# Editing a nanobody against a Leptospira anti-anti-sigma factor

The nanobody covers a largely nonpolar patch of helices and adjoining loops, bordered by polar side chains, on an anti-anti-sigma factor from an unclassified Leptospira. All structures and outcomes here are computed, not measured.

Target sequence: MLVEFIQENDHLLISIMDDIMMDNSREFYIEFERIFVDERVSVKTLSLNFGEVRFMDSSGIGAIIKCTNKVKEEGINIIVFNLNKTLYSVFRLSGLQNILETLELDTFRERFPEFKPYLSKYND

Starting binder: QVQLVESGGGLAKPGGSLRLSCVATGTDVSNSFMGWYRQAPGKDRELVAEILSDEITNYADSVKGRFTISRDDAKNAVYLQMSDLKSEDTAVYYCNIIRFVVRGGRLTLSSYWGQGTRVTVSS

In silico complex, binder last:
Amino acid sequence: MLVEFIQENDHLLISIMDDIMMDNSREFYIEFERIFVDERVSVKTLSLNFGEVRFMDSSGIGAIIKCTNKVKEEGINIIVFNLNKTLYSVFRLSGLQNILETLELDTFRERFPEFKPYLSKYND
Amino acid sequence: QVQLVESGGGLAKPGGSLRLSCVATGTDVSNSFMGWYRQAPGKDRELVAEILSDEITNYADSVKGRFTISRDDAKNAVYLQMSDLKSEDTAVYYCNIIRFVVRGGRLTLSSYWGQGTRVTVSS
């Protein structure tokens, strides 16, 4: 599976478990959409965890754009966090940072402490 | 109107080199992702290389170490240096530019393609 998810209250956390490239970007979007359609009624905030993602190509960026637009269409707040340096640059160059909120891991954990148990692999 | 013109294709022998160029008009490429794709007869178009910035590039496994993508934003151009050419590199090569546009709080991308330049590698 390319994604895992957990929901706390009205906040859905989706963790991306591999790089998103041309060969898997369609499968990634299908898995994302299935979770989102099932959960969106109870969700006010959706966060994407990129902690396992080292790289994305243009197809992966396209998939993230589709996800972001779909979430915003439902009036749901979208947050992205745990980007490495390369991904941060890609988000800036593509303009994704202009339509979604990006947070550093530590800022995310302080703001949303209810997710700390699920992010422990990045603590130590 | 965005237009892409490829050049530099032609006939090469195995082990030879070619340099493909693509020049864009009608847009500024400085905030664009650019790439080269190829299509051999009877096959689907496949990614060869893409360049997101001077420091962020991606290559198909079949061309790693042999091909180099580069860009010159001042000239509105993207290049593909092809070395150690093989018969399997025979294809029509297409330039691709992806632009990002923000409208109404949404981000969309537009993909533009050139007409292609033929590369033939044979003895």

Numbering runs sequentially along each chain, not by an antibody scheme. Each mutant is made from, and compared with, the best binder so far, called the working design.

## L107H

Problem: In CDR3, binder Leu107 touches target Ile65, Leu96 and Ile99, and its backbone hydrogen-bonds to Asn69. How does histidine fare?

Solution: It is predicted to diminish binding, so Leu107 stays. Histidine keeps those contacts and adds a hydrogen bond to the target's Ser94 backbone, which probably cannot repay placing a polar ring among nonpolar neighbours.

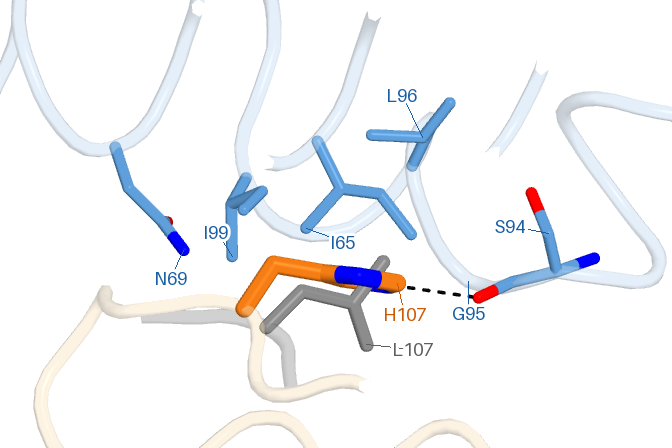
L107H near target Ile65, Leu96 and Ile99, with the old side chain gray, the new one orange and target residues blue. In every panel, a dashed line is a polar contact in that particular model; the description keeps to bonds found in a majority of the models.

## S53A, R106T, L109V

Problem: Binder Ser53 in CDR2 grazes target Leu93. In CDR3, Arg106 meets target Asn69, while Leu109 has no lasting partner. What do smaller side chains do?

Solution: Together they are predicted to boost binding and become the working design. Ala53 and Thr106 keep the old contacts, Val109 reaches target Ile65, and binder Phe33 gains target Ile61 and Val90. Closer packing may explain the gain.

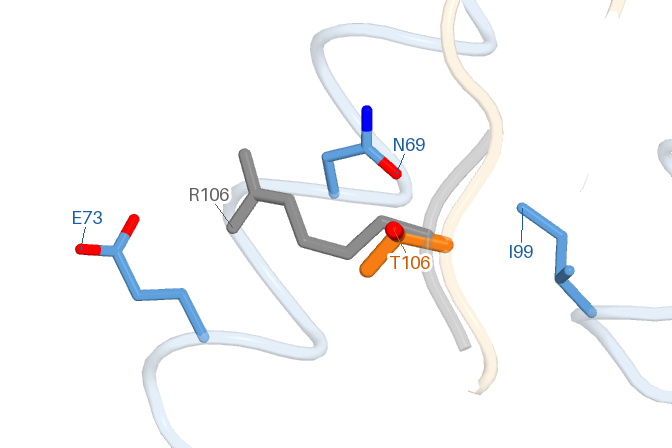
R106T beside target Asn69, Glu73 and Ile99.

## L52W

Problem: Binder Leu52, in CDR2, rests against target Phe55, Asp57 and Val90. What happens with tryptophan?

Solution: The edit is predicted to diminish binding sharply and is dropped. Trp52 additionally reaches target Ser58 and Ile61, but binder Phe33 loses Ser58 and binder Ile56 loses Val90. The large ring probably crowds its neighbours.

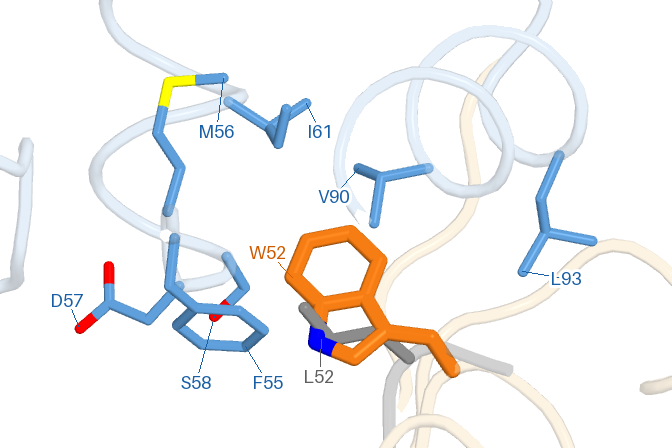
L52W among target Phe55, Asp57, Ser58, Ile61 and Val90.

## N31P, S32T, F100L, L107D

Problem: Binder Asn31 and Ser32, in CDR1, skim target Leu93. In CDR3, Phe100 covers target Ile61, Ile65 and Ser94, and Leu107 meets Ile65, Leu96 and Asn69. How does this combination do?

Solution: The mutant is predicted to diminish binding greatly and is discarded. No reliable bound arrangement emerges. Burying aspartate among nonpolar residues is a plausible cause, though any of these edits could contribute.

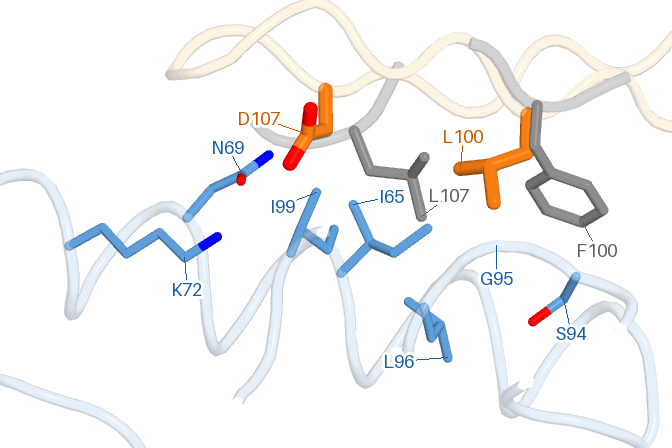
L107D and F100L with target Ile65, Ser94, Leu96 and Ile99.

## L107V

Problem: Binder Leu107 still lies against target Ile65 and Leu96, its backbone bonded to Asn69. What does valine change?

Solution: Valine is predicted to boost binding and joins the working design. It touches target Ile65 and Ile99 and keeps the backbone bond, while binder Val102 gains target Asn98. A compact nonpolar group may let CDR3 settle better.

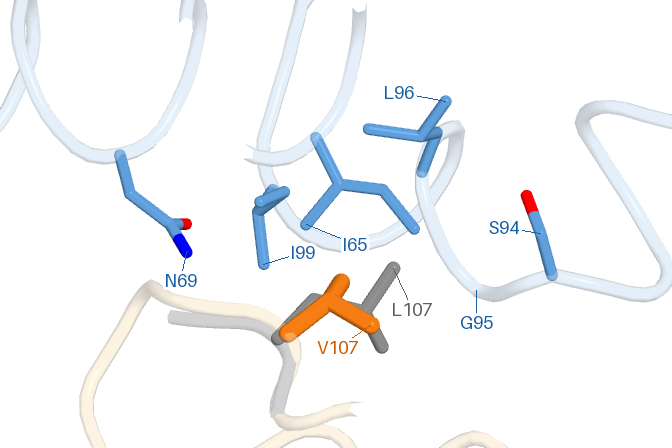
L107V beside target Ile65, Asn69, Leu96 and Ile99.

## E50L, A53E, V107A

Problem: Binder Glu50, in CDR2, hydrogen-bonds to target Ser58's side chain and backbone, but sits near the similarly charged Asp57. Binder Ala53 touches target Leu93, and Val107 meets Ile65, Ile99 and Asn69. What follows from replacing all three?

Solution: The set is predicted to diminish binding severely and is not kept. The binder shifts: Leu50 only brushes target Ser94, Glu53 finds no stable partner, and Ala107 lands on target Phe55. Losing the hydrogen bonds may outweigh any relief from repulsion.

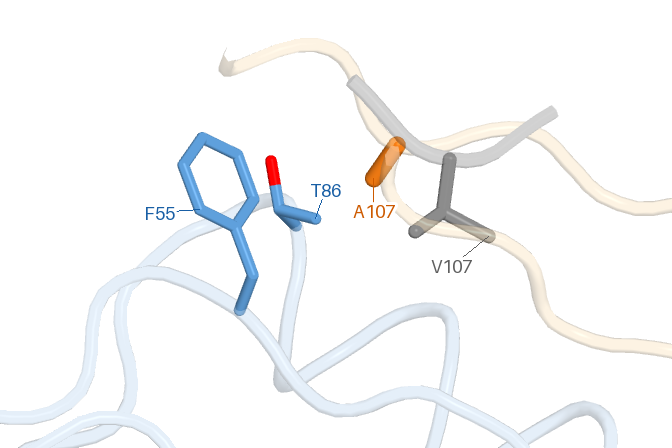
V107A near target Phe55 and Thr86, with the old binder laid onto the new pose.

## V107F

Problem: Binder Val107 sits against target Ile65 and Ile99, with its backbone bond to Asn69. How does phenylalanine compare?

Solution: Phenylalanine is predicted to diminish binding steeply, so valine remains. The ring adds target Gly95 and Leu96, but binder Val102 loses Gly95 and Asn98, and binder Leu52 loses Val90. The extra bulk seems to displace other contacts.

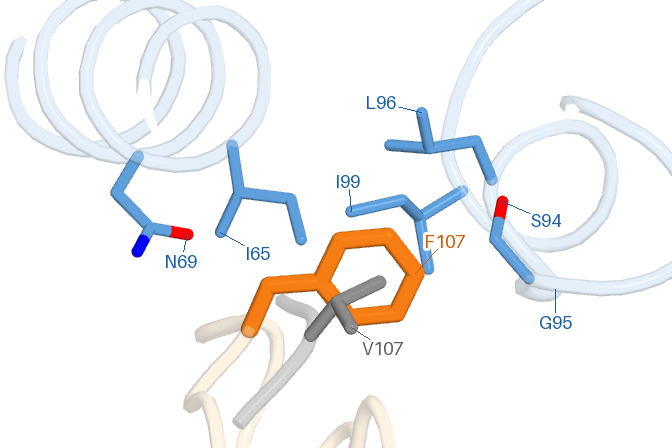
V107F among target Ile65, Gly95, Leu96 and Ile99.

## V101E

Problem: Binder Val101, in CDR3, makes no consistent contact with the target. What does glutamate do here?

Solution: This edit is predicted to boost binding and is carried forward. Glu101 has no steady partner either, although binder Val107 gains target Leu96. The contacts do not clearly explain the result.

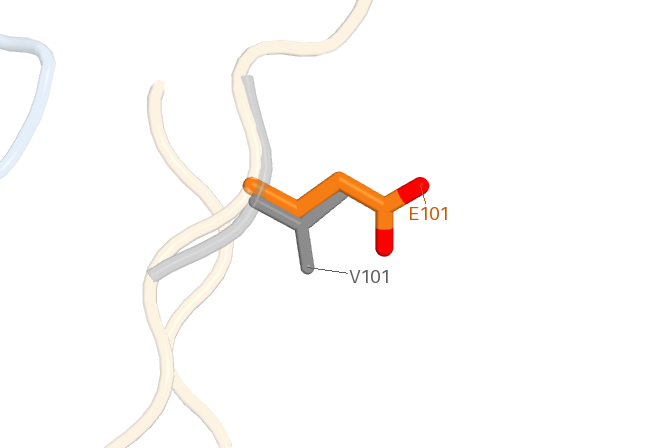
V101E, with no target residue close enough to draw.

## F100L, R103G, G105N

Problem: In CDR3, binder Phe100 spans target Ile61, Ile65, Leu93 and Ser94. Binder Arg103 lacks a stable contact, and Gly105 grazes target Lys72 and Ile99. What is the net effect?

Solution: These edits are predicted to diminish binding and are set aside. Asn105 hydrogen-bonds to target Lys72 and Gly103 remains unengaged, but Leu100 retains only Ser94, and binder Phe33 loses target Val90. Reduced nonpolar coverage is the likeliest cost.

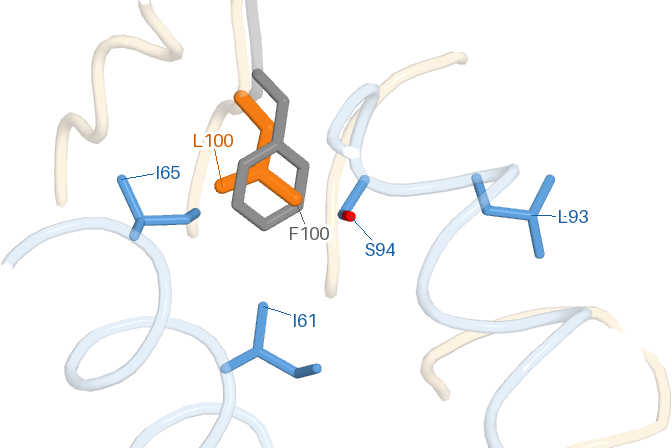
F100L with target Ile61, Ile65, Leu93 and Ser94.

## V102S

Problem: Binder Val102, in CDR3, leans on target Gly95 and Asn98. How does serine fare?

Solution: Serine is predicted to diminish binding, so Val102 stays. Ser102 hydrogen-bonds to target Asn98 and the Gly95 backbone. Such bonds may merely replace bonds to water, while valine's packing is lost.

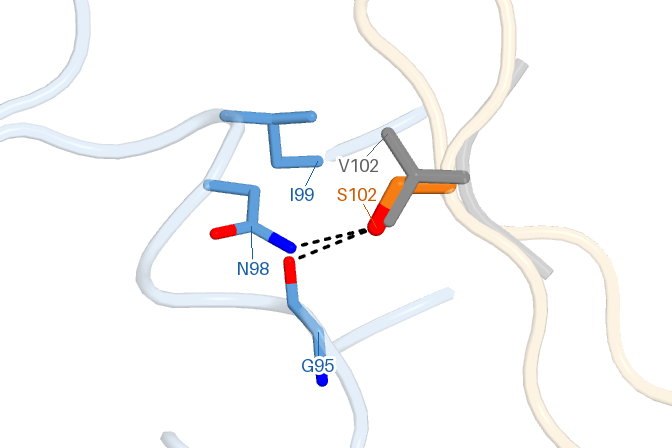
V102S beside target Gly95, Asn98 and Ile99.

## A53T, I56V, G105N, V109E

Problem: In CDR2, binder Ala53 skims target Leu93, and Ile56 touches Phe55, Thr86 and Val90. Binder Gly105 brushes target Lys72 and Ile99, and Val109 meets Ile65. How do these edits combine?

Solution: They are predicted to boost binding and form the new working design. Thr53 reaches target Ser89 and Val90, Val56 keeps its partners, and Asn105 bonds to Lys72. These gains may outweigh Glu109 merely grazing target Gly62 and binder Leu52 losing target Phe55 and Ser58. No edit can be credited alone.

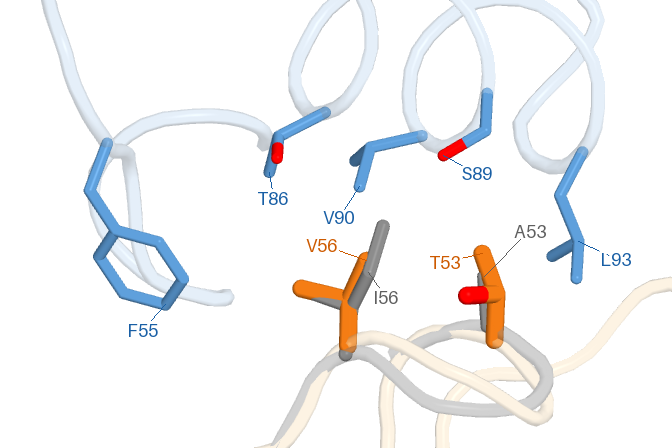
I56V and A53T near target Phe55, Thr86, Ser89 and Val90.

## S30F, F33Y, T53V, N105R

Problem: In CDR1, binder Ser30 grazes target Leu93, and Phe33 contacts Ser58, Ile61, Val90 and Leu93. Binder Thr53 meets target Ser89 and Val90, and Asn105 bonds to Lys72. What results?

Solution: The mutant is predicted to diminish binding drastically and is dropped. It has no dependable docked structure. Possible causes include a buried tyrosine hydroxyl and repulsion between arginine and target Lys72.

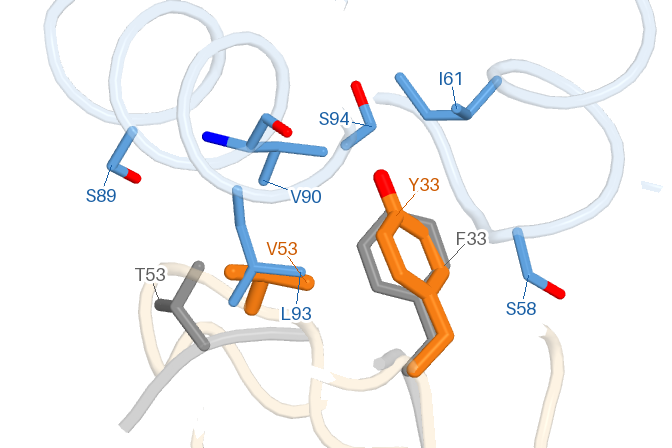
F33Y and T53V near target Ile61, Ser89 and Val90, with the mutant laid onto the earlier design's pose.

## L52I, T53E, N105Y

Problem: Binder Leu52 touches target Asp57 and Val90, Thr53 rests on Ser89 and Val90, and Asn105 bonds to Lys72. How do their replacements perform?

Solution: Collectively they are predicted to diminish binding heavily and are not adopted. Ile52 meets target Phe55, Val90 and Leu93, Glu53 bonds to Ser89, and Tyr105 touches Lys72 and Glu73 without a hydrogen bond. Binder residues 53 and 56 both lose target Val90, and Phe100 loses Leu93, suggesting disturbed packing.

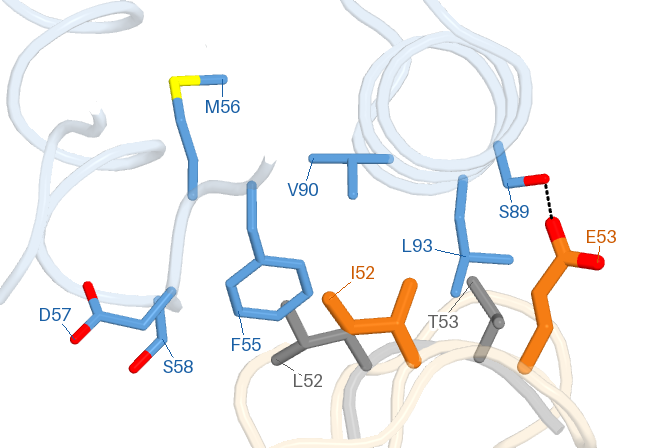
L52I and T53E with target Phe55, Ser89, Val90 and Leu93.

## N31I, F33L, E50K, N105W

Problem: Binder Asn31 brushes target Leu93, and Phe33 covers Ser58, Ile61, Val90 and Leu93. Binder Glu50 bonds to target Ser58 near Asp57, and Asn105 to Lys72. What does this set do?

Solution: It is predicted to diminish binding greatly and is discarded. No trustworthy complex emerges. Lysine might attract target Asp57, but losing the central ring and existing hydrogen bonds could cost more.

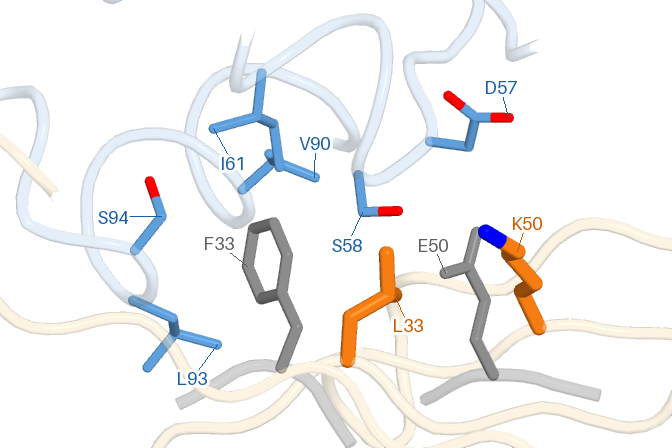
F33L and E50K near target Asp57, Ser58, Ile61 and Val90.

## T106E

Problem: Binder Thr106 lies against target Asn69. What difference does glutamate make?

Solution: Predicted binding is essentially unchanged, and Thr106 stays. Glu106 keeps that contact while approaching the negatively charged target Glu73. Water at this edge may soften the repulsion.

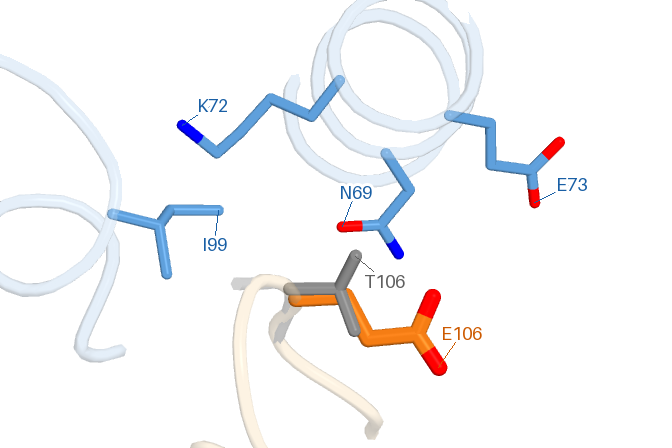
T106E beside target Asn69, Lys72 and Glu73.

## The resulting design

The best design carries S53T, I56V, V101E, G105N, R106T, L107V and L109E. Its modelled interface is confident, and it is predicted to bind far better than the start.

Final binder: QVQLVESGGGLAKPGGSLRLSCVATGTDVSNSFMGWYRQAPGKDRELVAEILTDEVTNYADSVKGRFTISRDDAKNAVYLQMSDLKSEDTAVYYCNIIRFEVRGNTVTESSYWGQGTRVTVSS

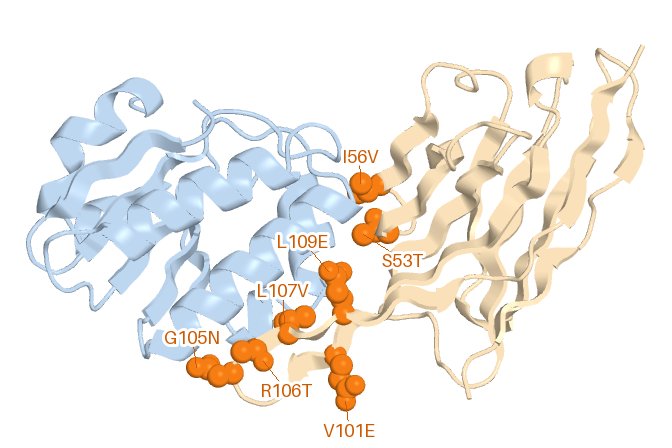
The final complex, target pale blue and binder pale orange, with side chains that differ from the start as orange spheres.

## What this target wants

The predictions favor nonpolar coverage of target Ile61, Ile65, Val90 and Leu93, supplied by binder Phe33 and Phe100, though neither was edited alone. Around them, they favor modest aliphatic side chains: binder Leu52 and Val56 near target Val90, Val102 against Gly95 and Asn98, and Val107 against Ile65, Leu96 and Ile99.

The favored design also hydrogen-bonds through binder Glu50 to target Ser58, Asn105 to Lys72, and the residue 107 backbone to Asn69, although their separate worth is untested. Glutamate is favored at binder position 101, off the interface, and tolerated at 106.

The predictions argue against large rings at binder positions 52 and 107, and against trading nonpolar packing for polar groups at 102 or 107, even when a new hydrogen bond appears.